Designing an antibody Fv against a DUF1330 protein

The target is a DUF1330 domain-containing protein from Gammaproteobacteria.

Target sequence: MPYFVFRISPPMKLSLLDAFPAYRDARQFARAQRTELAAEDAAIVKVIFAPNEAQARTLLQTKREPRPLGEDA

Starting heavy and light chains, each numbered sequentially: VH: EVQLVESGAEVKKPGSSVKVSCMASGGTFSNYVTSWVRQAPGQGLEWMGGIFPFFGIPNYAQKFQGRVTITADASTSTVYMELSSLRSEDTAVYYCARENDSGGSVQAGPLGEVWGQGTTVTVSS VL: QSALTQPASLSGSPGQSITISCSGSSSDIGDGNFVSWYQQHPGKAPKLIIYDDDKRPSGVSDRLSGSKSGTTASLTISGLQAEDEADYYCSSEPDHSRVVFGGGTKLTVL

In silico complex, binder last:
């Protein structure tokens, strides 16, 4: 199950939605989840390849650059 | 709405390096993979790699591994591509492109509607 | 060496329908991998015309349609017009870490 699908919500909330053994299944699931988001929802959906959930979260939570542009907020 | 503006044309000598910039405006920068694609004169499109700026995770096509570096600067909403050890066959137009939606991988997103205008890099002695 | 194979050139007359093929191995284009198509006019950046095998972005004519069956994707252009004369590229994402392109097809409208 090395393909993890996360919903990433501002400012930096990571919600695991599901995990898959194959990229195709993760990609299809991520697309379906994205189409269910409300138009005004700032969250994104991404596929991450990692050995386990803990390492996927570590990859995603490694060092962030500040966001100096207000447009992203 | 979102626009990508690339840096100007470059003329380089063999063995040198080039760094092309791609500045995003009018939309969310960090949430989308930005990729680099090049096109040599009269040739097809070639994916070089990309970066997911939110987490700063770059990824490179095997052909360019060791010669290409892709970085992002969130403070200026800019992605950079640096190609080292230039040869004449690196003469090409270099495009940046943003993925169409965020449902892809953090390492490689499908290329989307938003493309830079292209940066011509000429490598000659 | 392109991972995806396209015919190098095709031609058609105004009003005709033409189909551009894009084929590859099951790992590069199989039934799990989404295909996109790009149109490129001379001197211009590529333009996305089809994504997710068969979906059109807003503003793309319904004369253009995509499909995929097995390891072959197809772009069909009906009612061929002079503005359709361009280079066409297919692409796929074979796995989480890479994007591949076809070699491109030059379409001439006679």
């Amino acid at each position: 199950m090395p393909y993890f699908v996360f919903r990433i919500s501002p400012p930096m909330k990571l919600s695991l939605l599901d995990a898959f053994p194959a990229y195709r299944d993760a990609r299809q699931f991520a697309r379906a989840q994205r189409t269910e988001l409300a138009a005004e929802d700032a969250a994104i959906v991404k596929v991450i390849f990692a050995p386990n959930e803990a390492q996927a979260r570590t990859l995603l939570q490694t060092k962030r650059e500040p966001r100096p542009l207000g447009e992203d907020a | 709405e979102v626009q990508l503006v690339e840096s100007g044309a470059e003329v380089k000598k063999p063995g040198s390096s080039v760094k092309v910039s791609c500045m995003a405006s009018g939309g969310t920068f960090s949430n989308y993979v930005t990729s680099w694609v090049r096109q040599a004169p009269g040739q097809g499109l070639e994916w070089m790699g990309g970066i997911f700026p939110f987490f700063g995770i770059p990824n490179y096509a095997q052909k360019f591994q060791g010669r290409v570096t892709i970085t992002a600067d969130a403070s200026t909403s800019t992605v950079y591509m640096e190609l080292s050890s230039l040869r004449s066959e690196d003469t090409a137009v270099y495009y940046c492109a943003r993925e169409n939606d965020s449902g892809g991988s953090v390492q490689a997103g499908p290329l989307g509607e938003v493309w830079g205008q292209g940066t011509t890099v000429t490598v000659s002695s | 060496q392109s991972a995806l194979t396209q015919p190098a050139s095709l031609s058609g007359s105004p009003g005709q329908s033409i189909t551009i093929s894009c084929s590859g191995s099951s790992s590069d284009i199989g039934d799990g991998n989404f295909v996109s198509w790009y149109q490129q006019h001379p001197g211009k950046a590529p333009k996305l015309i089809i994504y997710d095998d068969d979906k059109r972005p807003s503003g793309v004519s319904d004369r253009l349609s995509g499909s995929k069956s097995g390891t072959t994707a197809s772009l069909t252009i009906s009612g061929l017009q002079a503005e359709d004369e361009a280079d066409y590229y297919c692409s796929s994402e074979p796995d989480h870490s890479r994007v591949v392109f076809g070699g491109g097809t030059k379409l001439t409208v006679l």

All structures and binding effects here are computed, and only experiments could confirm them.

1. What happens with light F34H and light D95G? Result: Predicted affinity falls sharply, and the start remains the working design. Light Phe34 lies against target Arg27 and Gln28, while light Asp95 only grazes target Tyr23. The smaller, more polar histidine may cover that helix less well, but the design cannot be placed reliably on the target.

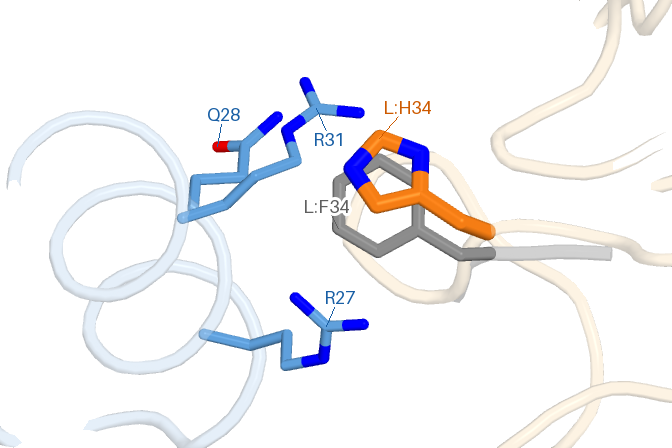
Light F34H overlaid on the earlier pose near target Arg27, Gln28 and Arg31, with the old side chain gray, the new one orange and target residues blue. These views use one predicted model apiece and draw its polar contacts as dashes; the text counts only contacts that most of the models share.

2. How do heavy G104F and light D31G fare? Result: The design comes out far behind in the prediction. Heavy Gly104, in CDR-H3, pairs its backbone with that of target Val47, and light Asp31 has a backbone hydrogen bond to target Arg24. No dependable binding position emerges after the swaps; a ring replacing glycine may crowd the backbone pairing.

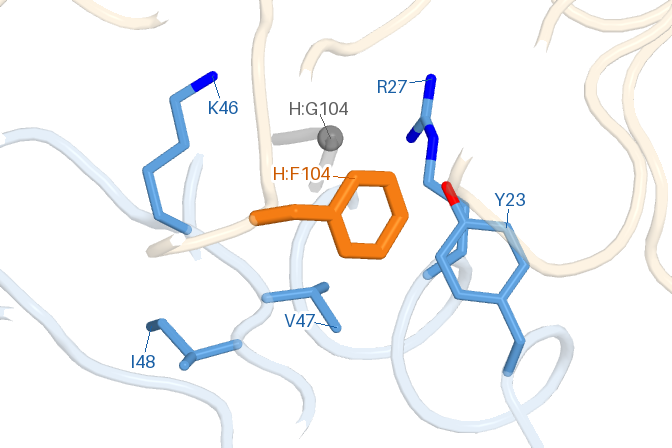
Heavy G104F overlaid on the earlier pose near target Tyr23, Arg27 and Val47.

3. What do heavy G104D and heavy Q107V do? Result: Predicted affinity falls steeply. Aspartate puts a charge where glycine bonds to target Val47, and valine replaces a glutamine that only brushes target Phe49. The new arrangement is too uncertain to show which swap matters.

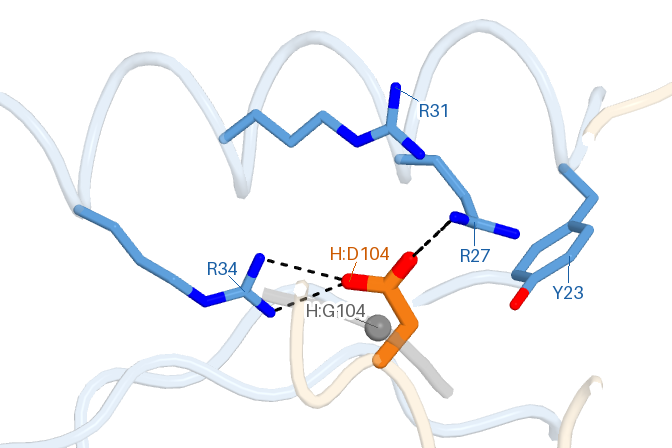
Heavy G104D with target Tyr23, Arg27, Arg31 and Arg34.

4. What follows from heavy F55K and light D52P? Result: The pair comes out far behind in the prediction. Heavy Phe55 rests on target Ile8 and Leu60, and light Asp52 forms salt bridges with target Arg27 and Arg31. Lysine probably suits the hydrophobic patch poorly, and proline has no charge to offer, though the new contacts are unresolved.

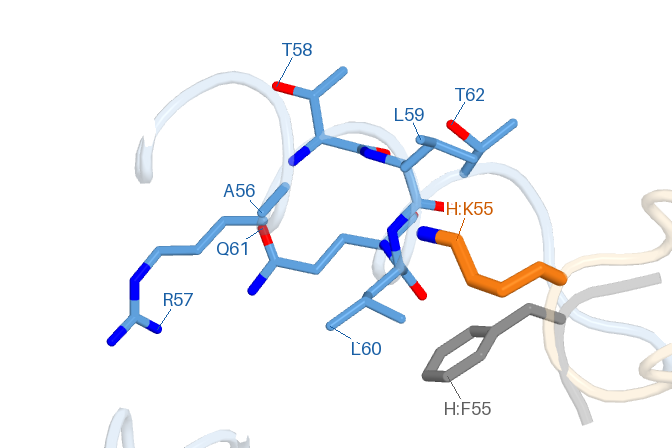
Heavy F55K overlaid on the earlier pose near target Leu59 and Leu60.

5. What about heavy F54G with light D52R? Result: Predicted affinity falls a long way, with no trustworthy placement. Glycine removes a ring that meets target Ile8, Met12 and Arg67. The charge reversal at light 52 would be expected to repel target Arg27 and Arg31, so either swap could contribute.

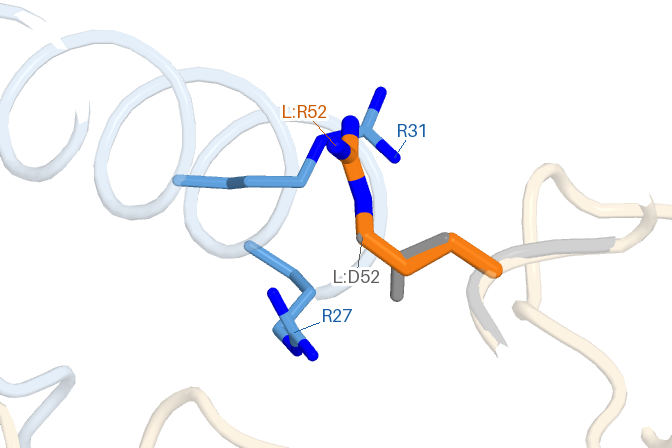
Light D52R overlaid on the earlier pose near target Arg27 and Arg31.

6. How do heavy P58T and heavy G103T fare? Result: The design comes out ahead in the prediction, and both swaps enter the working design. Heavy Gly103 only skims the target, whereas threonine settles against target Ala30, Arg31 and Arg34. Heavy 58 makes no lasting contact either way, so filling space beside this helix is a plausible explanation, although neither swap is tested alone. Elsewhere, heavy Phe54 gains target Ile44, and heavy Asp101 gains a salt bridge to target Arg27 as light Asp52 loses its own.

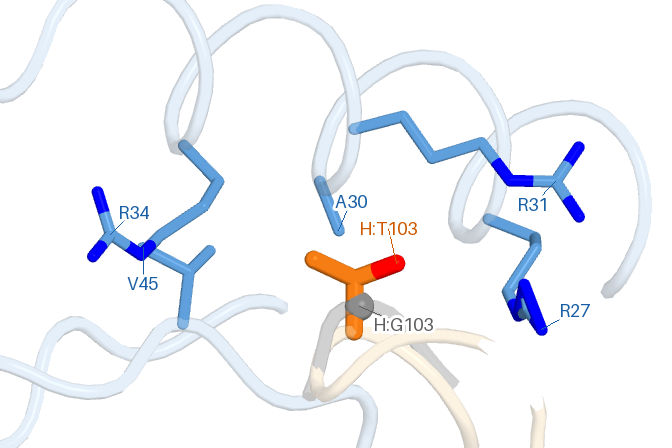
Heavy G103T with target Ala30, Arg31 and Arg34.

7. What happens with heavy T28I and heavy G104W? Result: Predicted affinity falls far below that of the new working design. Tryptophan leans on target Arg27, but the backbone bond to target Val47 disappears and the binder shifts. Heavy 28 loses a faint contact with target Asp72. The added packing seems a poor trade for backbone pairing.

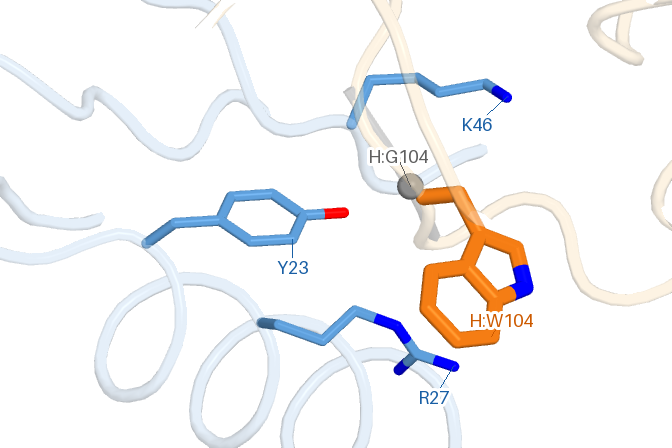
Heavy G104W with target Tyr23, Arg27 and Lys46.

8. What do heavy F52N and light D53Y do? Result: In the prediction, this design comes out far behind. Heavy Phe52 lies against target Lys46, which the shorter asparagine hardly reaches. Light Asp53 forms a salt bridge with target Arg24, while the neutral tyrosine finds no stable partner. Heavy Phe54 also leaves target Ile8 and Ile44, suggesting costs in both packing and charge pairing.

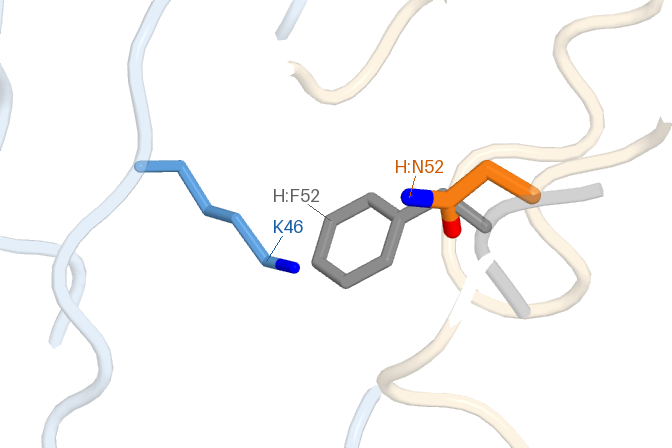
Heavy F52N with target Lys46.

9. What about heavy Y32F with light N33Y? Result: There is a large fall in predicted affinity. Heavy 32 loses its glancing contact with target Lys46, and light 33 its backbone hydrogen bond to target Arg24. The binder shifts, parting heavy Phe54 from target Ile8 and Ile44. These losses apparently outweigh a restored salt bridge between light Asp52 and target Arg27.

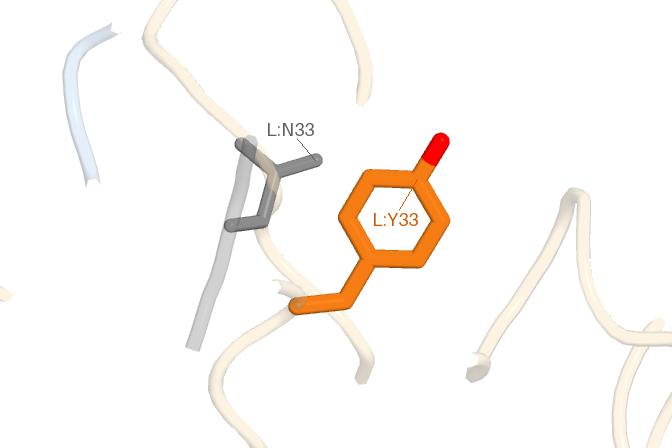
Light N33Y, with no target residue near enough to draw.

10. What follows from heavy T103L and heavy G104W? Result: The design comes out far behind in the prediction. Heavy Thr103 fits against target Ala30, Arg31 and Arg34, next to the glycine paired with target Val47. Enlarging both may overfill the site, but there is no reliable model of the new contacts.

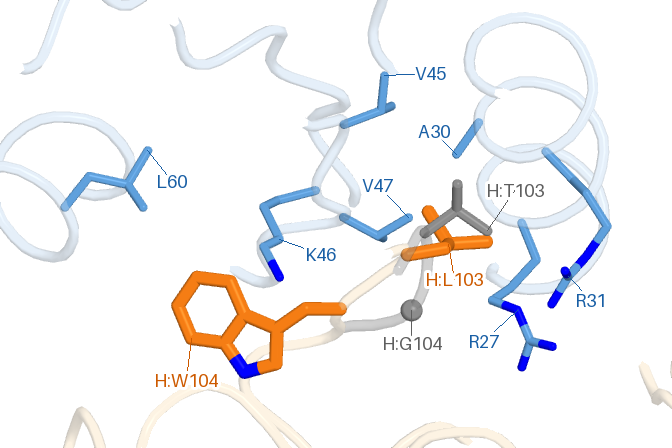
Heavy T103L and G104W with target Ala30, Arg31 and Val47.

11. How do heavy G26V and heavy F55D fare? Result: Predicted affinity falls sharply. Heavy 26 has no consistent contact before or after. Heavy 55 trades packing against target Ile8, Met12 and Leu60 for a salt bridge to target Lys46, and the binder sits differently. Together with the lysine design, this suggests that neither charge replaces the hydrophobic ring well.

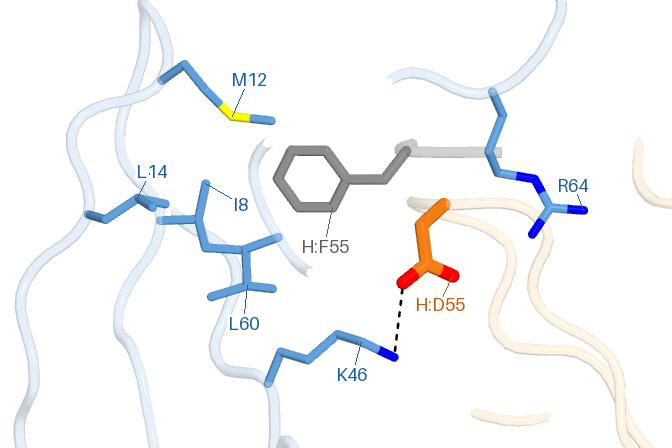
Heavy F55D with target Ile8, Met12, Lys46 and Leu60.

12. What happens with heavy D101E and heavy S105M? Result: Predicted affinity rises, and the working design takes both swaps. Heavy Ser105 scarcely reaches target Tyr23 and Val47; methionine nestles against both and against target Tyr3. Heavy Glu101 keeps aspartate's salt bridge to target Arg31 but not that to Arg27, and heavy Phe52 gains target Ile44. The flexible, nonpolar methionine plausibly suits this aromatic patch, though its share cannot be separated from glutamate's.

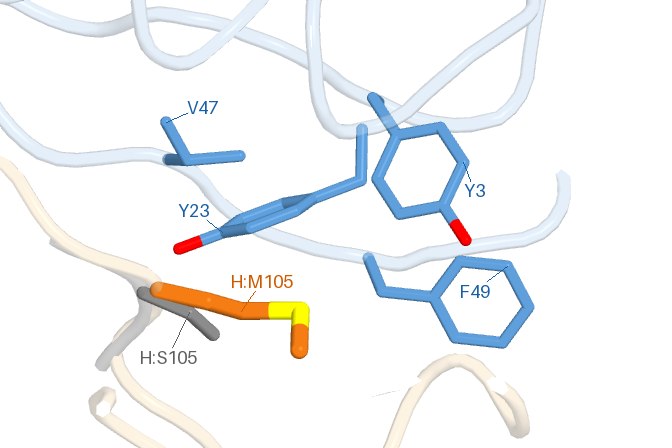
Heavy S105M with target Tyr3, Tyr23, Val47 and Phe49.

13. What do heavy M105S and heavy Q107V do? Result: They come out far behind in the prediction. Serine touches and hydrogen-bonds to target Tyr23 but gives up target Tyr3 and Val47. In the working design, heavy Gln107 hydrogen-bonds to the backbone of target Phe49 and lies against that residue and target Leu59. Valine's side chain cannot make that bond and only grazes Leu59, so both swaps may loosen the loop.

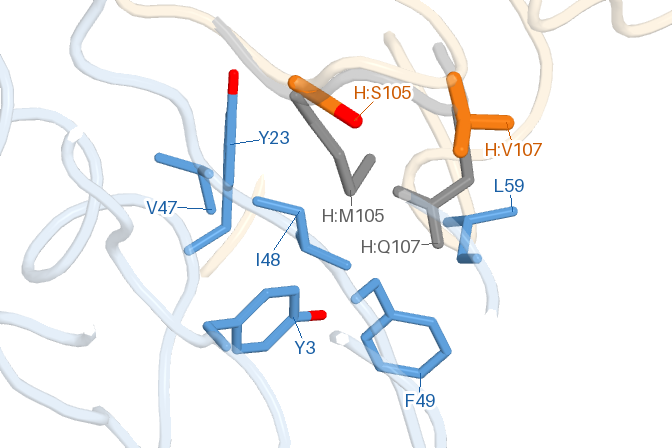
Heavy M105S and Q107V with target Tyr3, Tyr23, Phe49 and Leu59.

14. What about heavy M105F with heavy Q107L? Result: Predicted affinity falls steeply. Phenylalanine keeps target Tyr3 and Tyr23 and exchanges target Val47 for Phe49. Leucine loses glutamine's hold on target Phe49 and only brushes target Leu59. Light Gly32 and Asn33 also lose their hydrogen bonds to target Arg24. Aromatic packing does not appear to make up for the missing bonds.

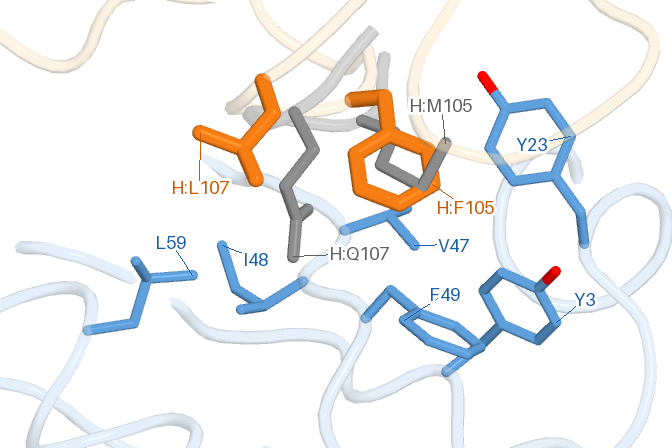
Heavy M105F and Q107L with target Tyr3, Tyr23, Phe49 and Leu59.

15. What follows from heavy T103V and heavy Q107V? Result: The prediction puts this design far behind. Heavy Val103, shaped like threonine, retains target Ala30, Arg31 and Arg34, but heavy Val107 loses target Phe49 and Leu59. Heavy Asn31 and Ser102 also lose backbone hydrogen bonds to target Lys46. Removing glutamine is a likely cost, though threonine's hydroxyl may matter too.

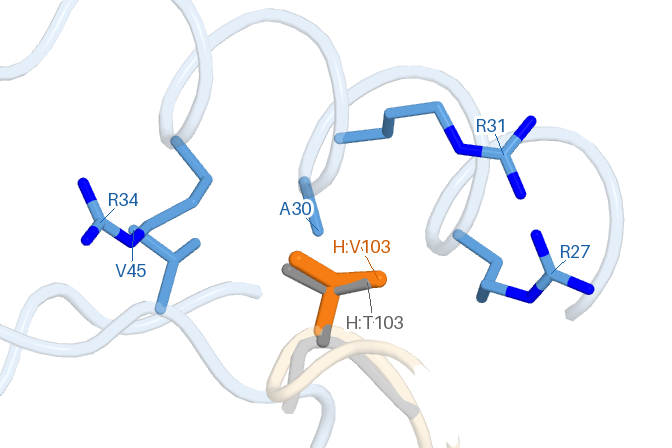
Heavy T103V with target Ala30, Arg31 and Arg34.

16. How do heavy G104S and heavy V106F fare? Result: Predicted affinity falls greatly, leaving no convincing binding position. Both original residues pair with the backbone of target Val47, and heavy Val106 also rests on target Lys46 and Ile48. Larger side chains may prevent this close approach to the strand.

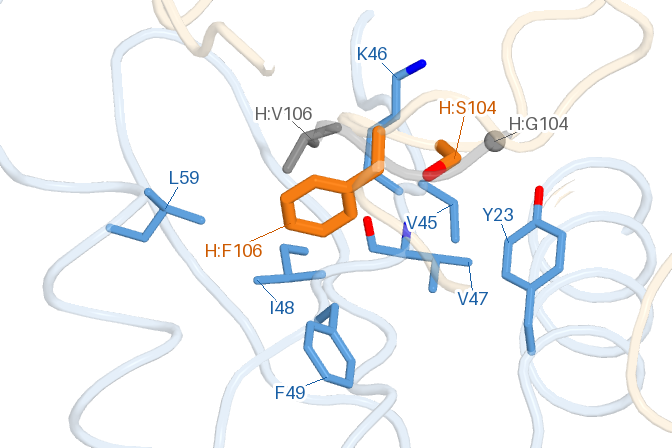
Heavy G104S and V106F overlaid on the earlier pose near target Lys46, Val47 and Ile48.

The best overall is design 12, carrying heavy P58T, D101E, G103T and S105M. It comes out far ahead of the start in the prediction, and its interface is modelled with moderate confidence.

Final sequence: VH: EVQLVESGAEVKKPGSSVKVSCMASGGTFSNYVTSWVRQAPGQGLEWMGGIFPFFGITNYAQKFQGRVTITADASTSTVYMELSSLRSEDTAVYYCARENESTGMVQAGPLGEVWGQGTTVTVSS VL: QSALTQPASLSGSPGQSITISCSGSSSDIGDGNFVSWYQQHPGKAPKLIIYDDDKRPSGVSDRLSGSKSGTTASLTISGLQAEDEADYYCSSEPDHSRVVFGGGTKLTVL

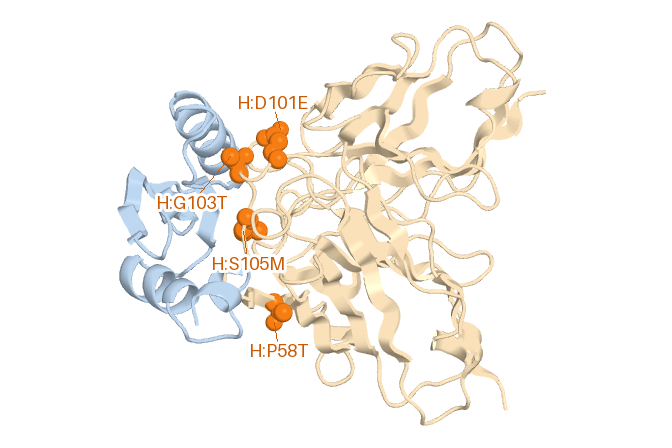
The whole final complex, with the target pale blue, the binder pale orange and side chains that differ from the start as orange spheres.

The predictions favor a CDR-H3 that runs closely along the target strand from Lys46 to Phe49, with heavy Gly104 and Val106 pairing with its backbone and heavy Gln107 adding a side-chain hydrogen bond. They also favor a compact threonine at heavy 103 against the helix, and a flexible, hydrophobic methionine at heavy 105 against target Tyr3 and Tyr23.

Around that loop, the favored designs keep rings at heavy 52, 54 and 55 over target Ile8, Met12, Ile44 and Leu60, and at light 34 against the helix. Acidic side chains answer the target's positive charges: heavy 99 for Lys46, heavy 101 and light 52 for Arg31, and light 53 for Arg24.

Because the swaps come in pairs, each preference is an inference. On that basis, the predictions favor avoiding any side chain at heavy 104, charge at heavy 55, nonpolar replacements for heavy Gln107, and the loss of interface rings or light-chain salt bridges.